# Mutating a minibinder against a DUF3224 protein

The target is a DUF3224 domain-containing protein from Acidobacteriota.

Target sequence: MKIKSPFKITSWEPHTEENDELADIARARIRKEFTGAMTGTSVANAILYQTPAKSGGYAALERITAKIGEREGTFVVQHSGIRGADGSGPAYGDVVPGSGTDGFEGVTGSMNIGQEDDGEFFLFDLEFK

Starting binder: MSEETKRRAESLIRAMKENGFDEMAKALEKIMNDDNASEEEFRRAIKIFAIFFSFFSPRRRRQ

The two are predicted to dock like this:
């Protein structure tokens, strides 16, 4: 099942530590709201690194509280991406097997992040039991 | 907070608002108004937000 869900980031909560050996690797908790084929919210812990030349990479684990049609529940995705200095590079992820609750129990699949008309969206490819 | 750090924060906040990152801007504004934060804590917060903003900003103008 292909599912396109535009999102907006609704909060940013950076995490810092004194004397952090990895201070150049940024950490934040990020919250989103989704619209479109999947509606809901999410909370993620993300880590990001960017070079002086503006290439970079990120990784995140994100719990999504979702509704797709009559299905309601939660699931977790792991996603990451590498971007070159020109801003190119995809972001891909997968549903963490066994993470689904309620209407999402047993859900599997993959996702990526796309952009249209200056808006970003999650594009899911989900399989339900 | 030093004048340079304040200027960097204000510039970043303005760029965030201009690009539709209003919630990110609000989060940074909240941190910059923390009376208990040190100069180094301000600088770390600005760096972290700059990394997130740069990474998630549209790249259309580079094509």
């Amino acid at each position: 099942m292909k599912i396109k869900s535009p999102f907006k980031i609704t909060s940013w909560e950076p995490h810092t530590e004194e004397n952090d050996e990895l201070a150049d690797i940024a950490r934040a908790r990020i919250r989103k709201e989704f619209t479109g084929a999947m509606t809901g919210t999410s909370v993620a812990n993300a880590i990001l690194y960017q070079t002086p030349a503006k290439s970079g990479g990120y990784a995140a684990l994100e719990r999504i509280t979702a509704k797709i049609g009559e299905r309601e529940g939660t699931f977790v995705v792991q996603h990451s991406g590498i971007r070159g200095a020109d801003g190119s590079g995809p972001a891909y992820g997968d549903v963490v097997p066994g993470s689904g609750t309620d209407g999402f129990e047993g859900v599997t699949g993959s996702m990526n992040i796309g952009q249209e008309d200056d808006g970003e969206f999650f594009l899911f490819d989900l399989e339900f039991k | 907070m030093s004048e340079e750090t304040k200027r960097r924060a204000e510039s970043l906040i303005r760029a965030m608002k201009e690009n539709g990152f209003d919630e990110m801007a609000k989060a940074l504004e909240k941190i910059m108004n923390d009376d208990n934060a040190s100069e180094e804590e301000f600088r770390r917060a600005i760096k972290i937000f700059a990394i997130f903003f740069s990474f998630f900003s549209p790249r259309r103008r580079r094509q």

Every structure here is predicted, and every verdict on binding is computed from those structures rather than measured.

## The aromatic face of helix 3 and its neighbours

In step 1, p.Phe55Trp/p.Pro58Gln is predicted to outperform the starting binder. Trp55 keeps the phenylalanine's packing against target Leu48, Gly56, Gly57, Tyr58 and Arg83, where the glycines plausibly leave room for a larger ring. Pro58 only grazed the target, whereas Gln58 hydrogen-bonds to target Gln50, Arg83 and the Lys54 backbone. Either mutation could be responsible, and both enter the running best.

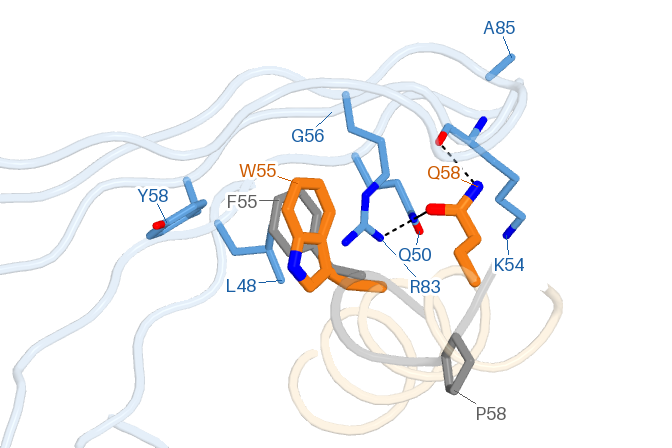
Close-up of p.Phe55Trp/p.Pro58Gln near target Leu48, Gln50 and Arg83, with old side chains gray, new ones orange and target residues blue. Only one of the repeated predictions is pictured each time, with dashes for its possible hydrogen bonds; the description keeps to bonds found in a majority of the models.

Step 2, p.Phe52Val/p.Gln58Trp, lowers predicted affinity and is dropped. Binder Phe52 spans target Trp12, Ala26, Arg27, Ala28, Ile30 and Leu48, while the smaller valine reaches only Pro14 and Ala28. Trp58 replaces glutamine's hydrogen bonds with packing on target Arg83 and Gly87. Both losses may matter.

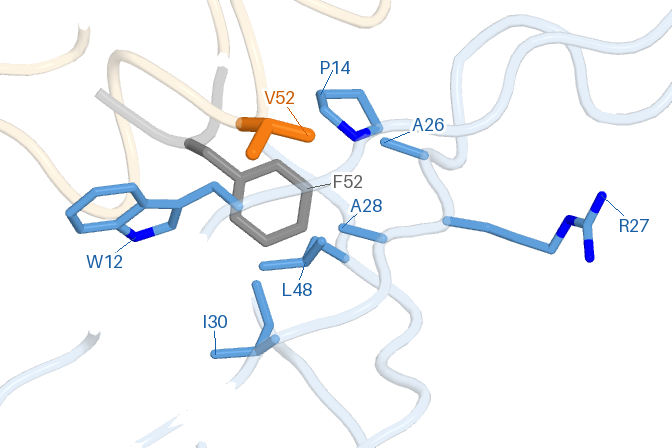
Close-up of p.Phe52Val near target Trp12, Ala28 and Leu48.

With p.Ile31Thr/p.Gln58His in step 3, the modelled binder holds about as tightly, so the running best stands. Thr31, in helix 2, loses isoleucine's packing on target Pro14. His58 trades glutamine's hydrogen bonds for others to the target backbone at Ala85 and Gly87. The mutations may each be tolerated, or their effects may cancel.

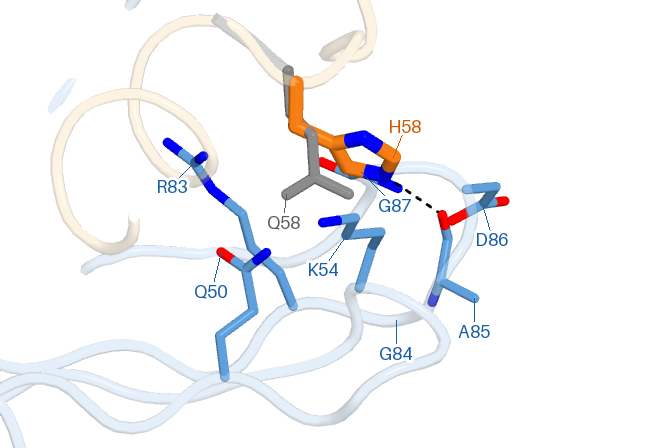
Close-up of p.Gln58His near target Lys54, Ala85 and Gly87.

Introduced in step 4, p.Phe52Tyr/p.Trp55Thr severely impairs predicted binding and is rejected. The complex cannot be modelled reliably, so the new contacts are unknown. Tyrosine may bring a hydroxyl into a largely nonpolar site, and threonine probably cannot cover the target surface that Trp55 does.

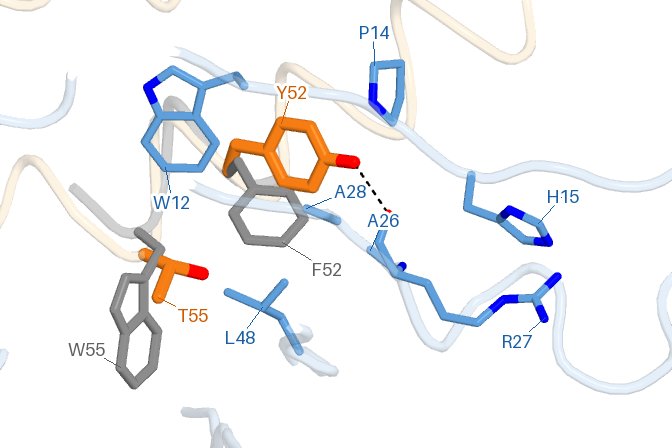
Close-up of p.Phe52Tyr/p.Trp55Thr with target Trp12, Ala26 and Leu48.

In step 5, p.Phe49Trp/p.Phe52Pro is expected to underperform the running best and is discarded. Trp49 still packs on target Trp12 and Pro14, but Pro52 keeps only Trp12 from its predecessor's broad patch. The binder shifts, losing contacts from its Ala27, Ile31 and Arg44. Proline, lacking a backbone NH, may also disturb the helix.

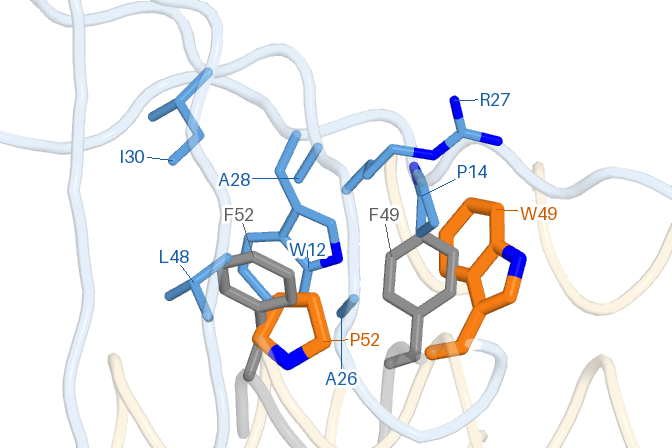
Close-up of p.Phe49Trp/p.Phe52Pro near target Trp12, Pro14 and Ala28.

Step 6, p.Ile51Met/p.Phe56Leu, raises predicted affinity. Met51 retains isoleucine's contacts with target Ala26 and Leu48 and extends to Tyr49 and Gln50, as suits a longer, flexible chain. Leu56 gives up target Ile9 but stays on Trp12, and binder Phe52 picks up target Ala46. The pair is carried forward, its separate contributions unresolved.

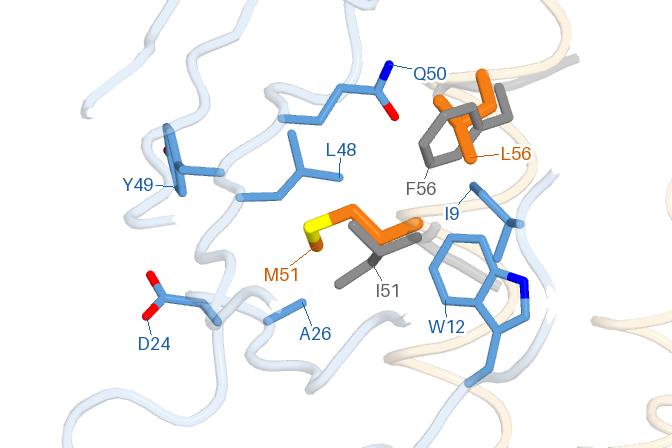
Close-up of p.Ile51Met/p.Phe56Leu near target Trp12, Leu48 and Tyr49.

## Helix 2 and the flanks of helix 3

With p.Glu23Tyr/p.Arg44Leu in step 7, the binder is predicted to bind far less tightly, and neither mutation is kept. Position 23 moves from target Ile9 to Thr10, while Leu44 touches target Thr16 as arginine did. The binder's Ala27 loses target Trp12, and its Phe52 loses Ala46. These modest changes do not explain so large a fall.

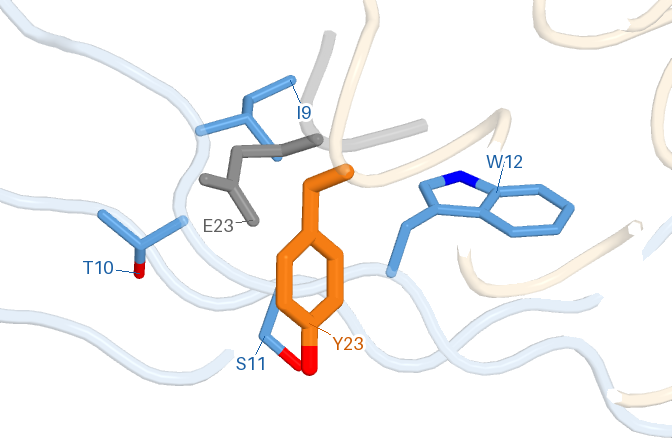
Close-up of p.Glu23Tyr near target Ile9 and Thr10.

Step 8 introduces p.Ala27Glu/p.Lys47Gln, which impairs modelled binding and is set aside. Binder position 47 is peripheral before and after. Glu27 packs on target Trp12 as alanine did, and a carboxylate may be a poor neighbour for that ring, although the pairing leaves this unproven.

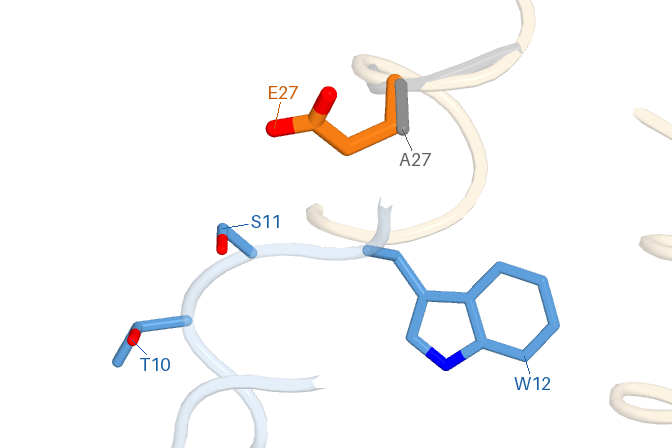
Close-up of p.Ala27Glu near target Trp12.

In step 9, p.Ile48Val/p.Arg59Ala is predicted to outperform the running best, and replaces it. Val48 preserves packing on target Pro14 and Ala26. Arg59 formed a salt bridge with target Glu120 but also lay near the positive Arg83, and alanine removes both interactions. Relief of that repulsion may outweigh the lost bridge, though valine could also contribute.

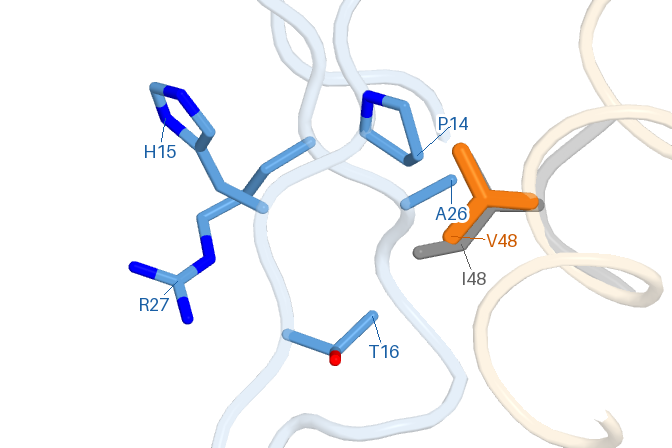
Close-up of p.Ile48Val near target Pro14 and Ala26.

Step 10, p.Arg44Gln/p.Gln58Arg, reduces computed affinity and is not retained. Gln44 maintains the contact with target Thr16. Arg58 abandons glutamine's hydrogen bonds to target Gln50 and Arg83 for the backbone of Lys54 and Ala85. Its positive charge may be unwelcome in this basic neighbourhood, but the charge lost at 44 could matter too.

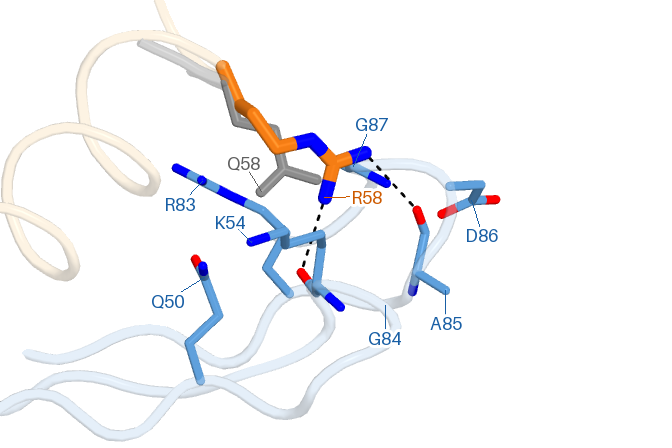
Close-up of p.Gln58Arg near target Gln50, Lys54 and Arg83.

With p.Val48Ile/p.Met51Ala in step 11, the binder is expected to hold less tightly, so Val48 and Met51 stay. The restored isoleucine meets the same target residues as valine. Ala51 makes only glancing contact where methionine packed on target Ala26, Leu48 and Tyr49, making lost packing the likelier cause.

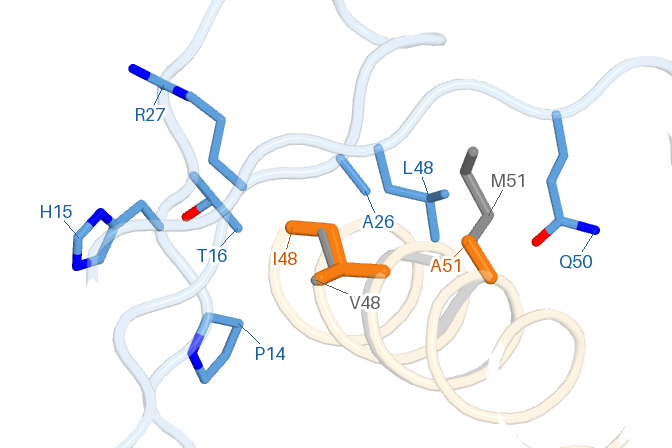
Close-up of p.Val48Ile/p.Met51Ala near target Pro14, Ala26 and Leu48.

Introduced in step 12, p.Glu23Tyr/p.Ser54Glu weakens predicted binding and is dropped. Tyr23 adds target Ile9 to the existing Thr10 contact. Glu54 exchanges serine's hydrogen bond to target Gln50 for a salt bridge with Lys54, and binder Met51 loses target Tyr49. An exposed salt bridge may be poor compensation, although tyrosine, also present in step 7, could share the blame.

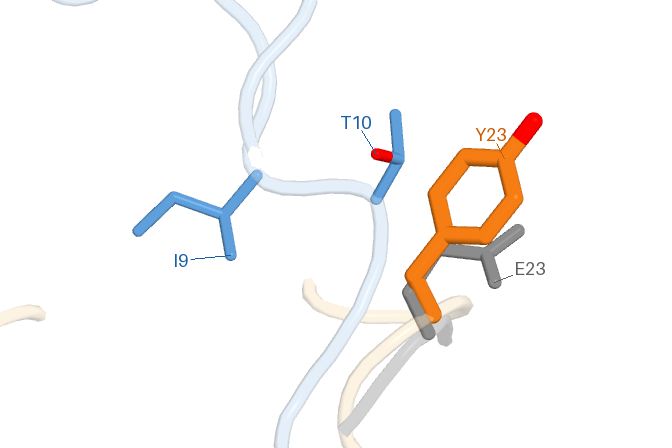
Close-up of p.Glu23Tyr near target Ile9 and Thr10.

In step 13, p.Glu23Ile roughly matches the running best in predicted binding and is not adopted. Isoleucine rests on target Thr10 just as glutamate does, suggesting that this contact does not require a charge.

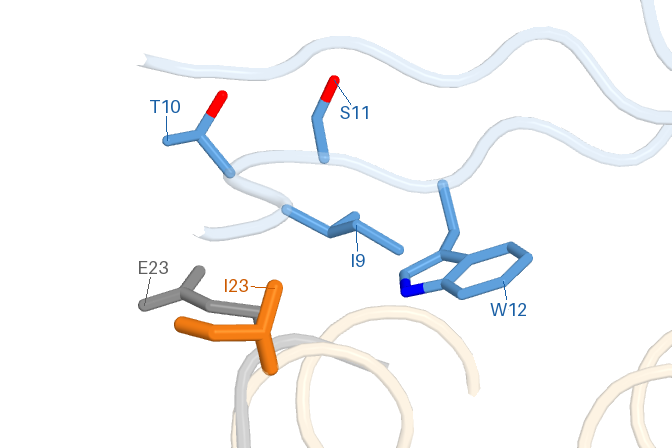
Close-up of p.Glu23Ile near target Thr10.

## Around target Trp12

Step 14, p.Phe49Trp/p.Phe52Asn, sharply lowers predicted affinity and is rejected. Asn52 hydrogen-bonds to target Trp12 and the Arg27 backbone but forfeits most of phenylalanine's hydrophobic packing. Trp49 leaves target Trp12 for Thr16 while keeping Pro14, and the binder shifts. Step 5 also pairs Trp49 with a shift, so crowding at 49 may compound the loss at 52.

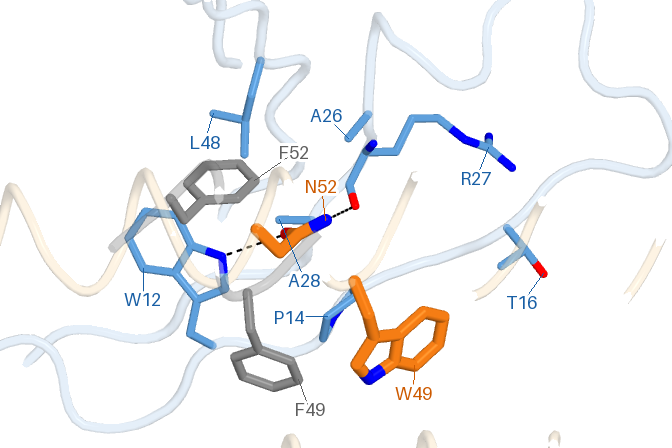
Close-up of p.Phe49Trp/p.Phe52Asn near target Trp12, Pro14 and Arg27.

With p.Leu56His in step 15, the modelled binder holds less tightly, and leucine stays. Histidine still touches target Trp12, but the salt bridge from binder Arg60 to target Glu120 disappears. That bridge also vanishes in step 13 without evident cost, so histidine's polarity is the more plausible explanation.

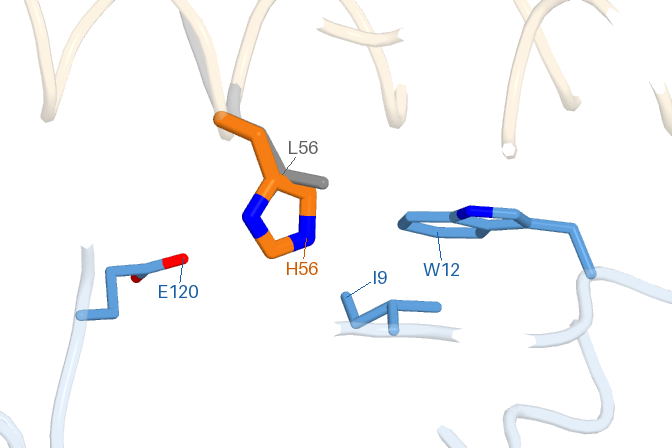
Close-up of p.Leu56His near target Ile9, Trp12 and Glu120.

Introduced in step 16, p.Phe49Leu improves predicted binding and is kept. Leucine packs on target Trp12 and Pro14 as phenylalanine did, and binder Met51 regains target Gln50. That contact also returns in steps with no gain, so it explains little. The smaller side chain may simply fit more comfortably.

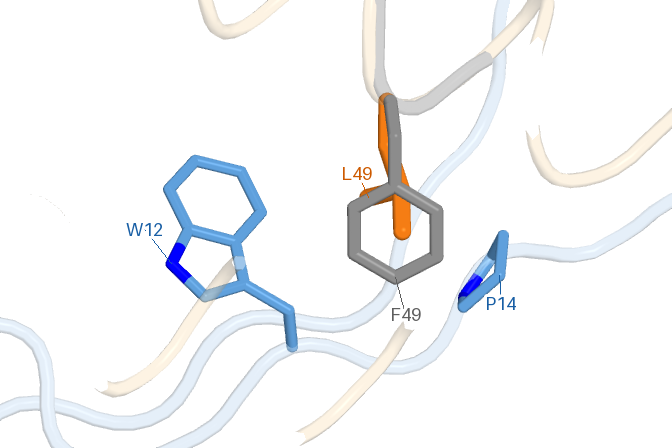
Close-up of p.Phe49Leu near target Trp12 and Pro14.

## What the target asks of a binder

The best design overall carries p.Ile48Val/p.Phe49Leu/p.Ile51Met/p.Phe55Trp/p.Phe56Leu/p.Pro58Gln/p.Arg59Ala. Its interface is modelled with confidence, and it is predicted to bind far better than the start.

Final binder: MSEETKRRAESLIRAMKENGFDEMAKALEKIMNDDNASEEEFRRAIKVLAMFFSWLSQARRRQ

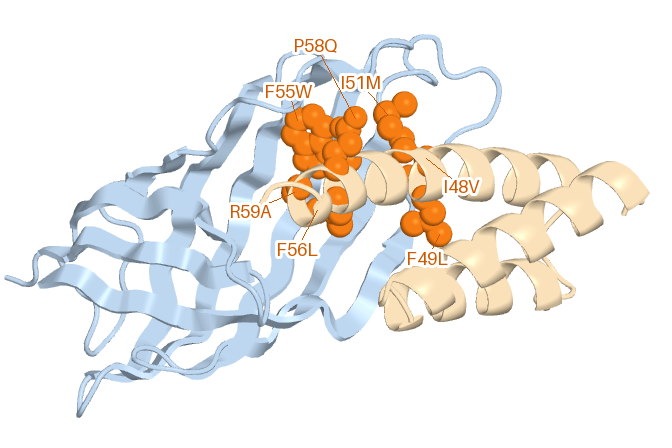
The whole final complex, with the target pale blue, the binder pale orange and side chains that differ from the start as orange spheres.

The predictions favor a hydrophobic face on helix 3, centred on Phe52 over target Trp12, Ala26, Ala28, Ala46 and Leu48, and Trp55 over target Gly56, Gly57 and Tyr58. Around these rings they favor aliphatic side chains: Val48 on target Pro14 and Ala26, Leu49 and Leu56 on Trp12, and a long Met51 reaching Tyr49. Helix 2 adds Met24 and a small Ala27 against target Trp12.

Near target Gln50 and Arg83, the models favor neutral hydrogen-bonding residues such as Ser54 and Gln58, with alanine at 59. At the other end, binder Arg44 hydrogen-bonds to target Thr16 and lies against Glu17 and Glu18.

The predictions argue against replacing Phe52, shrinking 51 or 55, enlarging 49, using tyrosine at 23, placing polar groups at 27 or 56, and bringing positive charge near target Arg83. Most of these preferences are inferred from paired mutations, and only p.Glu23Ile, p.Leu56His and p.Phe49Leu are modelled alone.